# Substitutions in an antibody Fv against tobacco glutathione S-transferase PARB

The binder covered a patch of helix, strand and loop on the GST N-terminal domain of glutathione S-transferase PARB from Nicotiana tabacum. This surface mixed methionine, phenylalanine, proline and small aliphatic side chains with a few acidic ones. The binder was an antibody Fv of 223 residues, made of a VH and a VL chain.

Target sequence: MAIKVHGSPMSTATMRVAACLIEKELDFEFVPVDMASGEHKKHPYLSLNPFGQVPAFEDGDLKLFESRAITQYIAHVYADNG

Starting design: VH: QVQLQESGPGLVKPSETLSLTCTVSGFSISDHNAHWVRQAPGKGLEWLGVIQSDGNTRYNTPFTSRLTISVDTSKNQFSLKLSSVTAADTAVYYCARFTHRDFDHWGQGTLVTVSS VL: EIVLTQSPDFQSVTPKEKVTITCRASQSVANLLHWYQQKPDQSPKLLIKHVKILESGIPSRFSGSGSGTDFTLTINSLEAEDAATYYCQQSLWLPYTFGQGTKLEIK

Here is the predicted structure of the unmutated complex.
């Protein structure tokens, strides 16, 4: 199962999600979004987060956006991890 | 075609301000930023900081009170000023282009010696 | 701040041998781990980005692997020109940090 976080290390919301995954001892792939070029405001990124913000999240076929929704998902689905 | 070139005085007296310029070509500074990295003689690499496209700066913790990074878009230049230098600031100073979260092009570096 | 610890610090190696350099992060850096080569009196050169992606122009004898906290740079059949210092570097957590370096010399 591949967990992916789409976002920027300069984004507090993105790094909140990354910190949550690390606390749960979950492996993930970080997929950089080039915010300087406006990648977050264009397709294909908008299919992951239609509000044009970072982060977006994948867990297999599941796609989520909004950092609070993502952290709540992680806490619920992976409640038994670290 | 991508090139970065550091320039500035090679000798700086203790307590004074080290001032360097990175001149870039082959890319737009609105698309990619250059970061500053240094290397003391015989030592490893130390990230210093960056000015982001929105004008905000990010500095490595030991340098927050002494470091100023700026940009002049009309000249395709990044600048570094490090105040109150000591012998510990003697190093080769690099600017490096940051793309896709990695440093894909580096300047040749310029040695700055802090000595009386 | 994230400490990257490389091993070994120094290795004297014979041409044609397989060389392995490790980089261990004090906490996960996900896949944002890169490798640079620096020859004497030269600037660092990007070898491998995002753990395992070879930069353009880098020979295929170089490869990278790992994830999270444990990473490896491999030189499959060492050439004389590979004598250099190698650095890992992470770009997930500010401040960005480099490993202390691994110096390879030819016997």

Nothing was measured at the bench, and all structures and effects on binding were a model's predictions. Residues are numbered sequentially along each chain, not by an antibody scheme, and binder residues are marked VH or VL. Each mutant was made from the incumbent, the best design up to that point, and compared with it.

## CDR-L3 and CDR-L1 around target M10, M15 and F30

The first mutant combined VL L92F and VL L94I in CDR-L3. In the starting design, VL L92 rested on target M15 and F30, and VL L94 on target M10. This binder was predicted to bind more weakly than the start, which remained the incumbent. The model could not place it reliably, so no new contacts could be read. A larger ring or a branch closer to the backbone might have spoiled the fit, but the two effects were not separated.

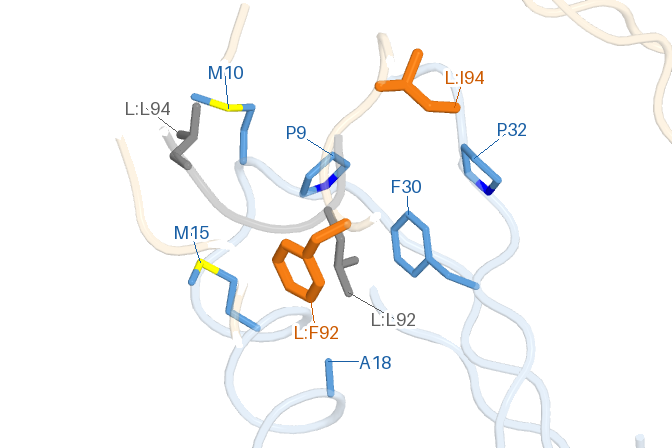
VL L92F and VL L94I near target M10, M15 and F30, with old side chains in gray, new ones in orange and target residues in blue. These views use one predicted model apiece and draw its polar contacts as dashes; the text counts only contacts that most of the models share.

VL N31K was paired with VL Y96M. VL N31, in CDR-L1, lay against target E29 and F30 and formed a hydrogen bond to the F30 backbone, while VL Y96, in CDR-L3, only grazed target M10. The model suggested that the pair left affinity lower than before. The bound arrangement was uncertain. Loss of the backbone hydrogen bond was a plausible cause, although the methionine could also have contributed.

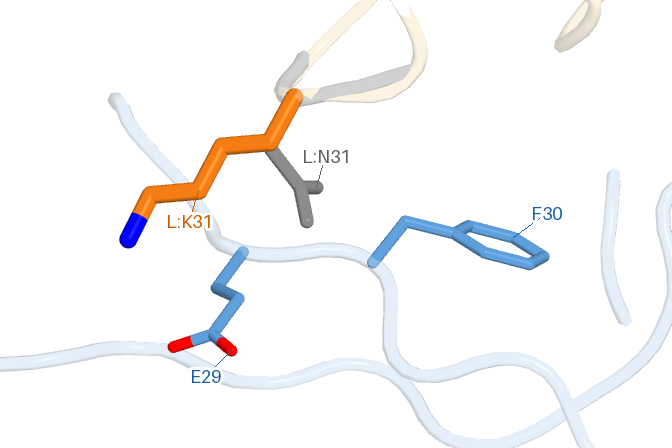
VL N31K laid onto the earlier design's pose, beside target E29 and F30.

VL N31R changed the same hydrogen-bonding asparagine on its own. With arginine there, the binder was expected to hold the target less firmly. No dependable pose emerged. A short amide can meet a nearby backbone with little rearrangement, and a long, flexible arginine probably could not reproduce that geometry, even with acidic target E29 close by.

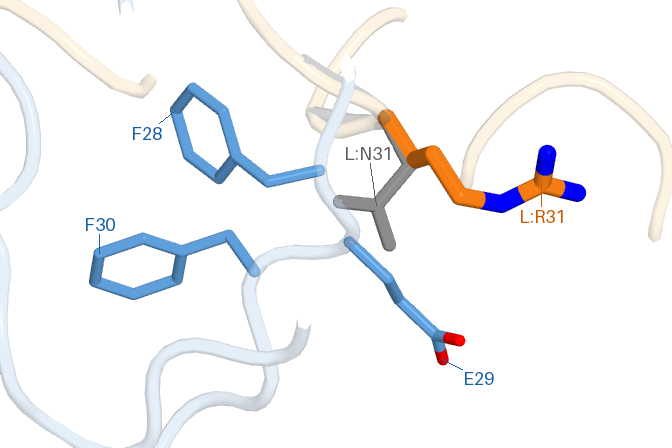
VL N31R superimposed on the earlier design's pose, with target F28, E29 and F30.

## CDR-H3 at the edge of the site

VH H100Q replaced a CDR-H3 histidine that had no persistent contact with the target. The substitution greatly boosted predicted affinity, and this mutant became the incumbent. The glutamine made no lasting contact in this structure either, so the contacts did not explain the gain. An indirect effect on the shape or placement of the loop was possible. VH Q100 was carried forward.

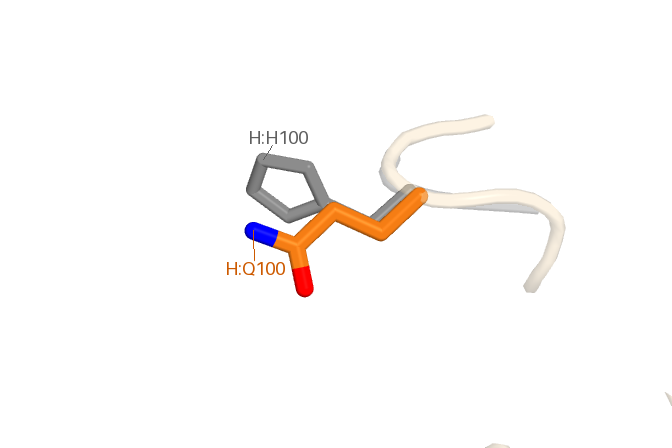
VH H100Q, with no target residue near enough to be drawn.

## CDR-L1 along target F28 to F30

VL A30Y put a large aromatic side chain in place of an alanine that sat against target F28. The likely effect was much weaker binding than the incumbent's. The model found no convincing placement for the mutant. The alanine methyl presumably let CDR-L1 approach the target closely, leaving too little room for a tyrosine ring.

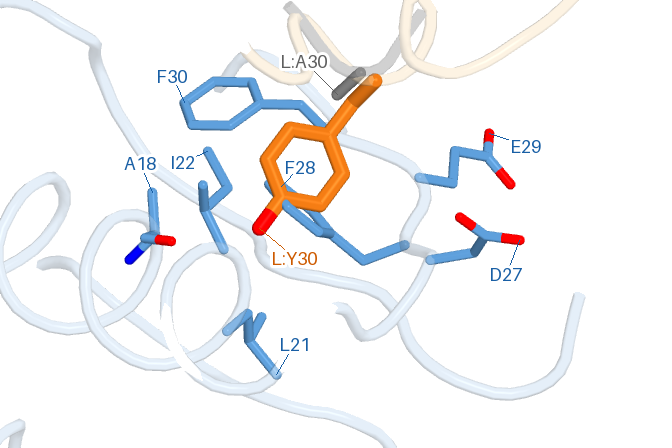
VL A30Y laid onto the earlier design's pose, near target I22, D27, F28 and F30.

VL L32K exchanged the leucine that leaned on target F30 for a lysine. For this variant, the computed strength of binding shrank sharply. Its contacts could not be assigned with confidence. Leucine offers a compact nonpolar surface to a phenyl ring, whereas lysine would probably have brought a charge into a place where it had to give up water without gaining a partner.

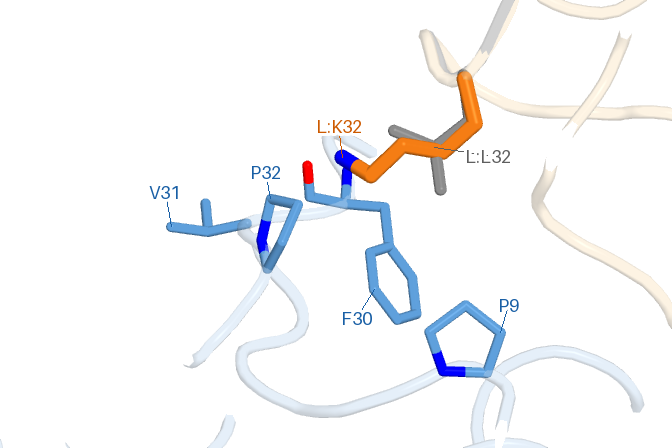
VL L32K overlaid on the earlier design's pose, with target P9, F30, V31 and P32.

VL N31R was evaluated again, now alongside VH Q100, removing the asparagine that touched target E29 and bonded to the backbone of target F30. This binder was predicted to bind far more weakly than the incumbent. Once more the pose was unresolved. Arginine had fared poorly in both backgrounds, which pointed to a local need for the size and hydrogen bonding of asparagine.

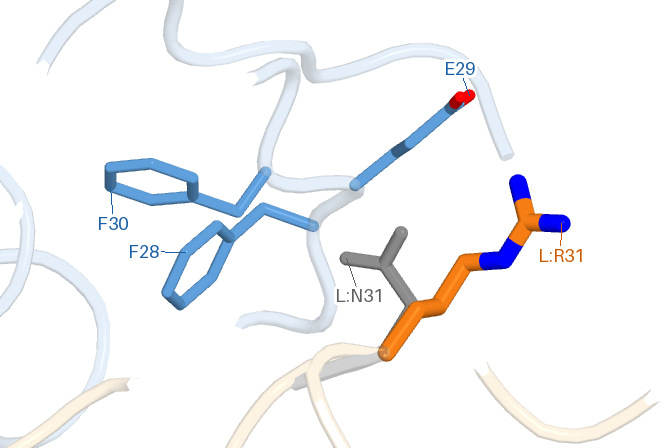
VL N31R set onto the earlier design's pose, next to target F28, E29 and F30.

VL A30M and VL L32Y enlarged two CDR-L1 side chains at once, the alanine against target F28 and the leucine against target F30. According to the model, the pair left affinity much lower than before. No trustworthy complex was obtained. Crowding was a reasonable guess, in line with the result for VL A30Y, but neither substitution could be blamed individually.

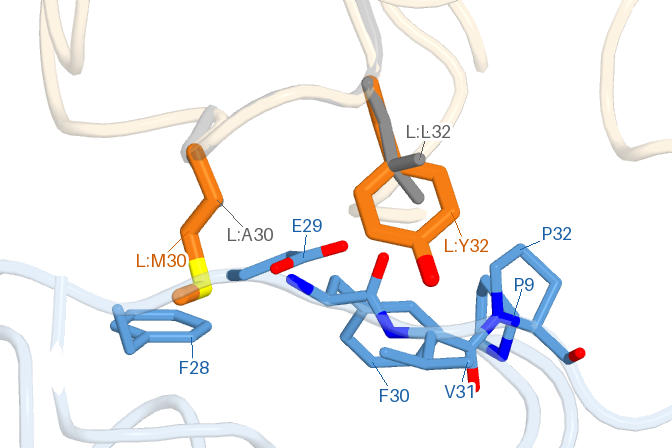
VL L32Y and VL A30M laid onto the earlier design's pose, near target F28, F30 and P32.

## The VL loops between the target helix and strand

VL S91Y was combined with VL L92A in CDR-L3. The serine had only brushed target P9, while the leucine had bridged target M15 and F30. With both substitutions, the modelled binder held the target far less firmly, and its position on the target was uncertain. Alanine may have left a gap where leucine had spanned helix and strand, tyrosine may have been too large for the serine's place, or both may have mattered.

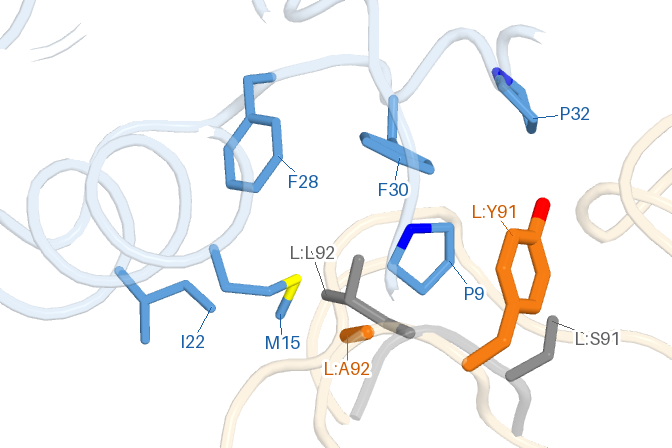
VL L92A and VL S91Y, with target P9, M15, F30 and P32.

VL L32P placed a proline where leucine had covered target F30. The substitution severely compromised predicted affinity. The model did not settle on a binding mode. Proline has less reach than leucine, lacks a backbone NH and restricts loop geometry, so it could have both reduced the nonpolar contact and distorted the neighboring CDR-L1 residues.

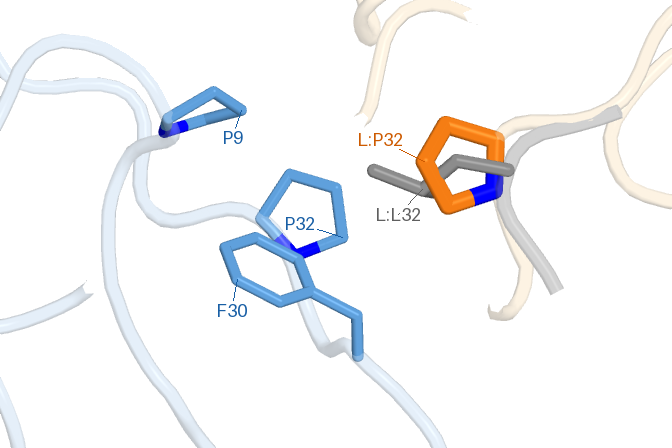
VL L32P superimposed on the earlier design's pose, beside target P9, F30 and P32.

VL L92Y altered only the leucine between target M15 and F30. The expected effect was that binding became much weaker. There was no reliable structure to inspect, but the single substitution showed that the prediction was sensitive to this position by itself. A rigid ring with a polar tip probably fitted the site less well than a branched aliphatic chain, a reading consistent with the double mutants carrying phenylalanine or alanine here.

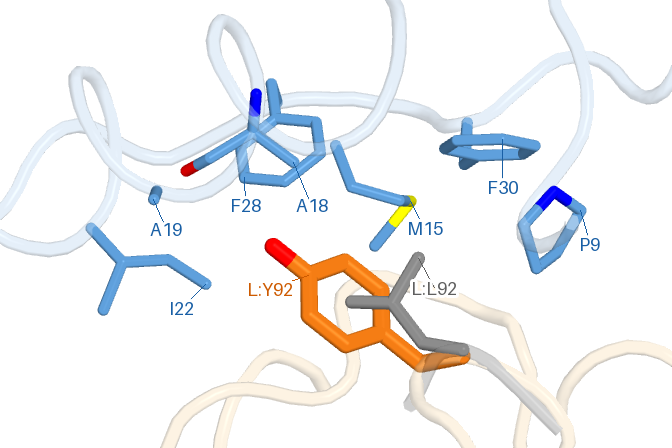
VL L92Y overlaid on the earlier design's pose, among target M15, A18, I22 and F30.

VL S28I was made together with VL W93K. The CDR-L1 serine had touched target I22, and the CDR-L3 tryptophan had lain across target M15, A19 and I22 on the helix. For this variant, predicted binding strength fell steeply, and the new contacts remained unknown. Replacing a broad indole with a charged chain over a nonpolar helix face seemed the likelier cause, although no mutant isolated it.

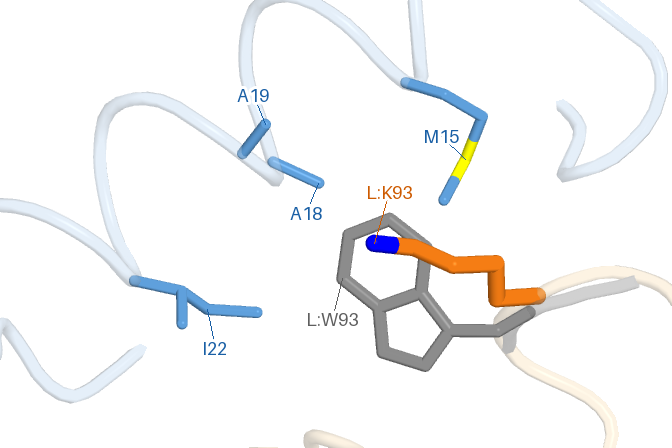
VL W93K laid onto the earlier design's pose, facing target M15, A18, A19 and I22.

VL N31W and VL L32V were evaluated as a pair. Both original residues had contacted target F30, with the asparagine also touching target E29 and supplying the backbone hydrogen bond. This binder was computed to bind far more weakly than the incumbent. It could not be positioned with any certainty. Tryptophan was unlikely to mimic a small amide, and valine may have fallen short of the phenyl ring, but their shares of the loss were unknown.

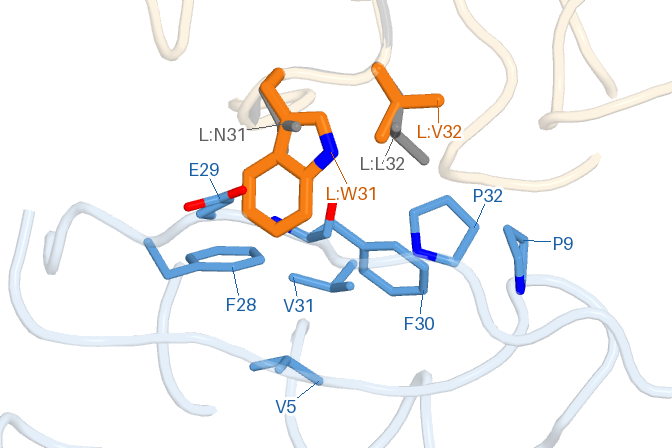
VL N31W and VL L32V set onto the earlier design's pose, near target E29, F30, V31 and P32.

VL N31K was then tried alone, replacing the asparagine beside target E29 and F30. The model indicated that it left affinity far lower than before, again without a credible pose. Lysine was therefore unfavorable even without VL Y96M. As with arginine, any attraction to target E29 apparently failed to make up for the close fit and backbone hydrogen bond of the amide.

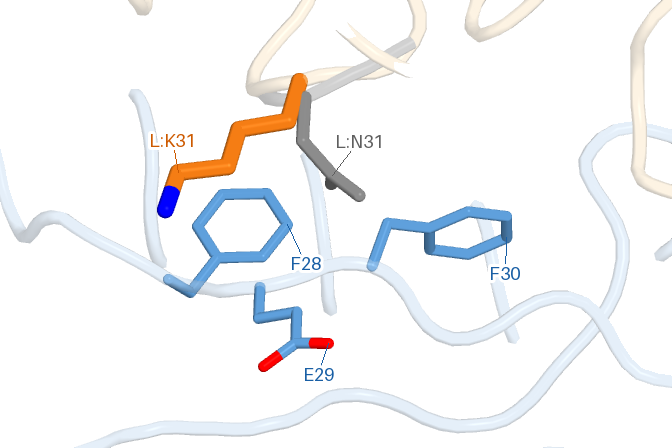
VL N31K beside target F28, E29 and F30.

## CDR-L3 at target M10

VL Y96W enlarged the aromatic residue that had made only glancing contact with target M10. With tryptophan, the binder was predicted to hold the target much more firmly, and this mutant became the incumbent, carrying VH Q100 and VL W96. The new side chain packed against target M10. The larger indole probably closed a gap that tyrosine had left, giving the flexible, polarizable methionine a broad aromatic face to rest on.

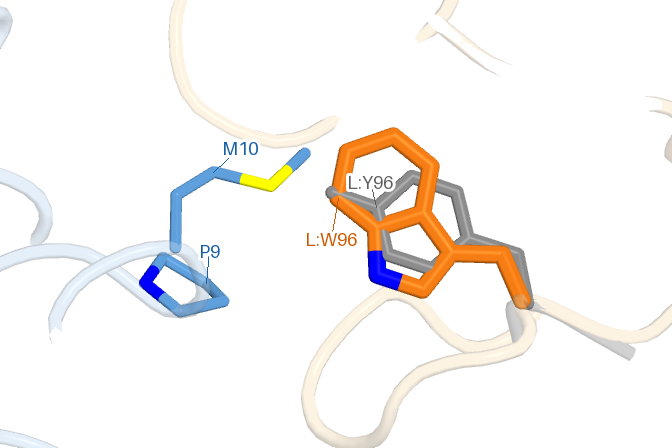
VL Y96W next to target P9 and M10.

## The site from target M15 and I22 across to D34

VL S28Y was combined with VL H50E. The serine had contacted target I22, and the histidine, in CDR-L2, had rested on target P32. The pair raised predicted affinity, and both substitutions passed into the new incumbent. VL Y28 kept the contact with target I22, extended over target D27 and F28, and formed hydrogen bonds to D27 and the F28 backbone. VL E50 scarcely reached target P32. The tyrosine's mix of ring packing and hydrogen bonding offered the more visible explanation, but the two substitutions were not tested separately.

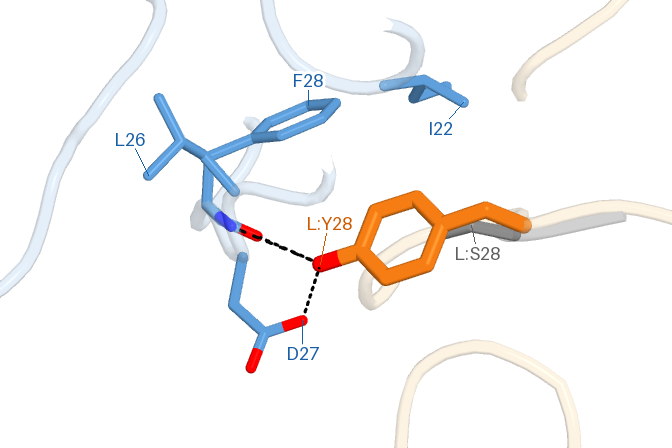
VL S28Y with target I22, L26, D27 and F28.

VL L92R introduced a charge at the leucine that contacted target M15 and F30. The likely effect was far weaker binding, and the incumbent was kept. The model gave no firm placement for the mutant. Burying a guanidinium group between methionine and phenylalanine would probably have been costly. Every mutant at this position had lost ground, suggesting that both the shape and the nonpolar character of leucine mattered.

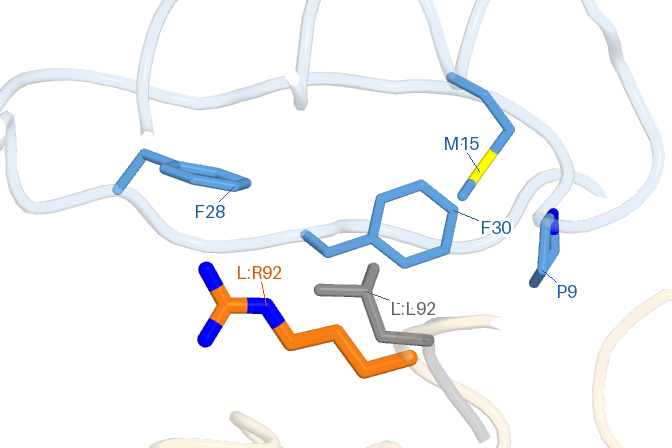
VL L92R near target P9, M15, F28 and F30.

VH Q100F was paired with the reversion VL Y28S. In the incumbent's structure, VH Q100 now lay against target P32 and D34, while VL Y28 covered target I22 and hydrogen bonded to target D27 and F28. For this variant, predicted binding strength persisted at about the same level, and the incumbent stayed. VH F100 contacted target P32, V33 and D34, and VL S28 retained only target I22. Elsewhere, VL W93 gained a contact with target A18, and VH S53 lost its contact with target A36. Added packing by the phenylalanine may have offset the loss of the tyrosine, though it was also possible that neither change mattered much.

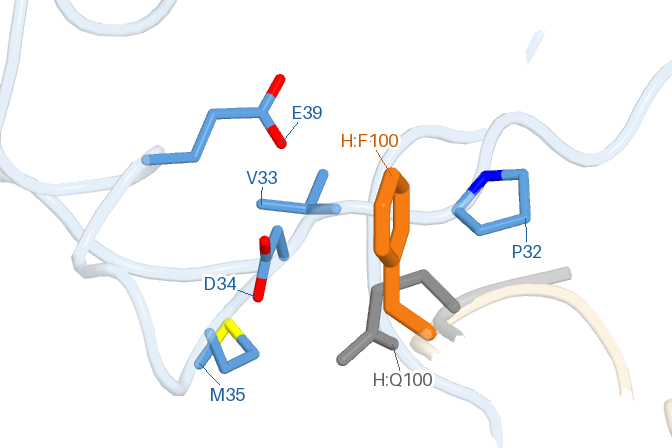
VH Q100F beside target P32, V33, D34 and M35.

## The interface as a whole

The best design overall carried VH H100Q, VL S28Y, VL H50E and VL Y96W. It was predicted to bind far more strongly than the start, and its interface was modelled with confidence.

Final design: VH: QVQLQESGPGLVKPSETLSLTCTVSGFSISDHNAHWVRQAPGKGLEWLGVIQSDGNTRYNTPFTSRLTISVDTSKNQFSLKLSSVTAADTAVYYCARFTQRDFDHWGQGTLVTVSS VL: EIVLTQSPDFQSVTPKEKVTITCRASQYVANLLHWYQQKPDQSPKLLIKEVKILESGIPSRFSGSGSGTDFTLTINSLEAEDAATYYCQQSLWLPWTFGQGTKLEIK

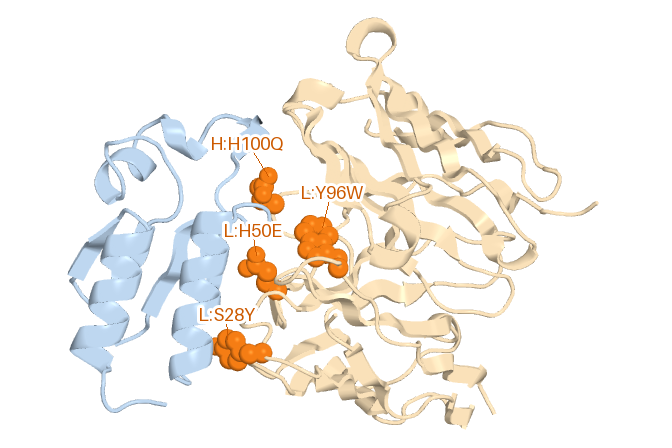
The whole final complex, with the target in pale blue, the binder in pale orange and the side chains that differ from the start as orange spheres.

The predictions favored a closely fitted, mostly nonpolar VL surface over the target's helix and strand. This meant leucine at VL 32 on target F30, leucine at VL 92 between target M15 and F30, and a small alanine at VL 30 against target F28. Asparagine at VL 31 supplied a short hydrogen bond partner for the backbone of target F30. Tryptophan at VL 93 covered target M15, A19 and I22, although its only test was in a double mutant.

Larger side chains were accommodated around that core. Tryptophan was favored at VL 96, where it joined VL L94, VH V50 and VH Q52 around target M10. Tyrosine at VL 28 reached target D27 and F28 and was favored in combination with VL E50. At VH 100, near target P32 and D34, glutamine was strongly preferred to histidine for reasons the contacts left unclear.

The changes to avoid, on these predictions, were positive charges at VL 31, 32 and 92 and probably VL 93, proline at VL 32, and bulky rings in place of VL A30 or VL L92.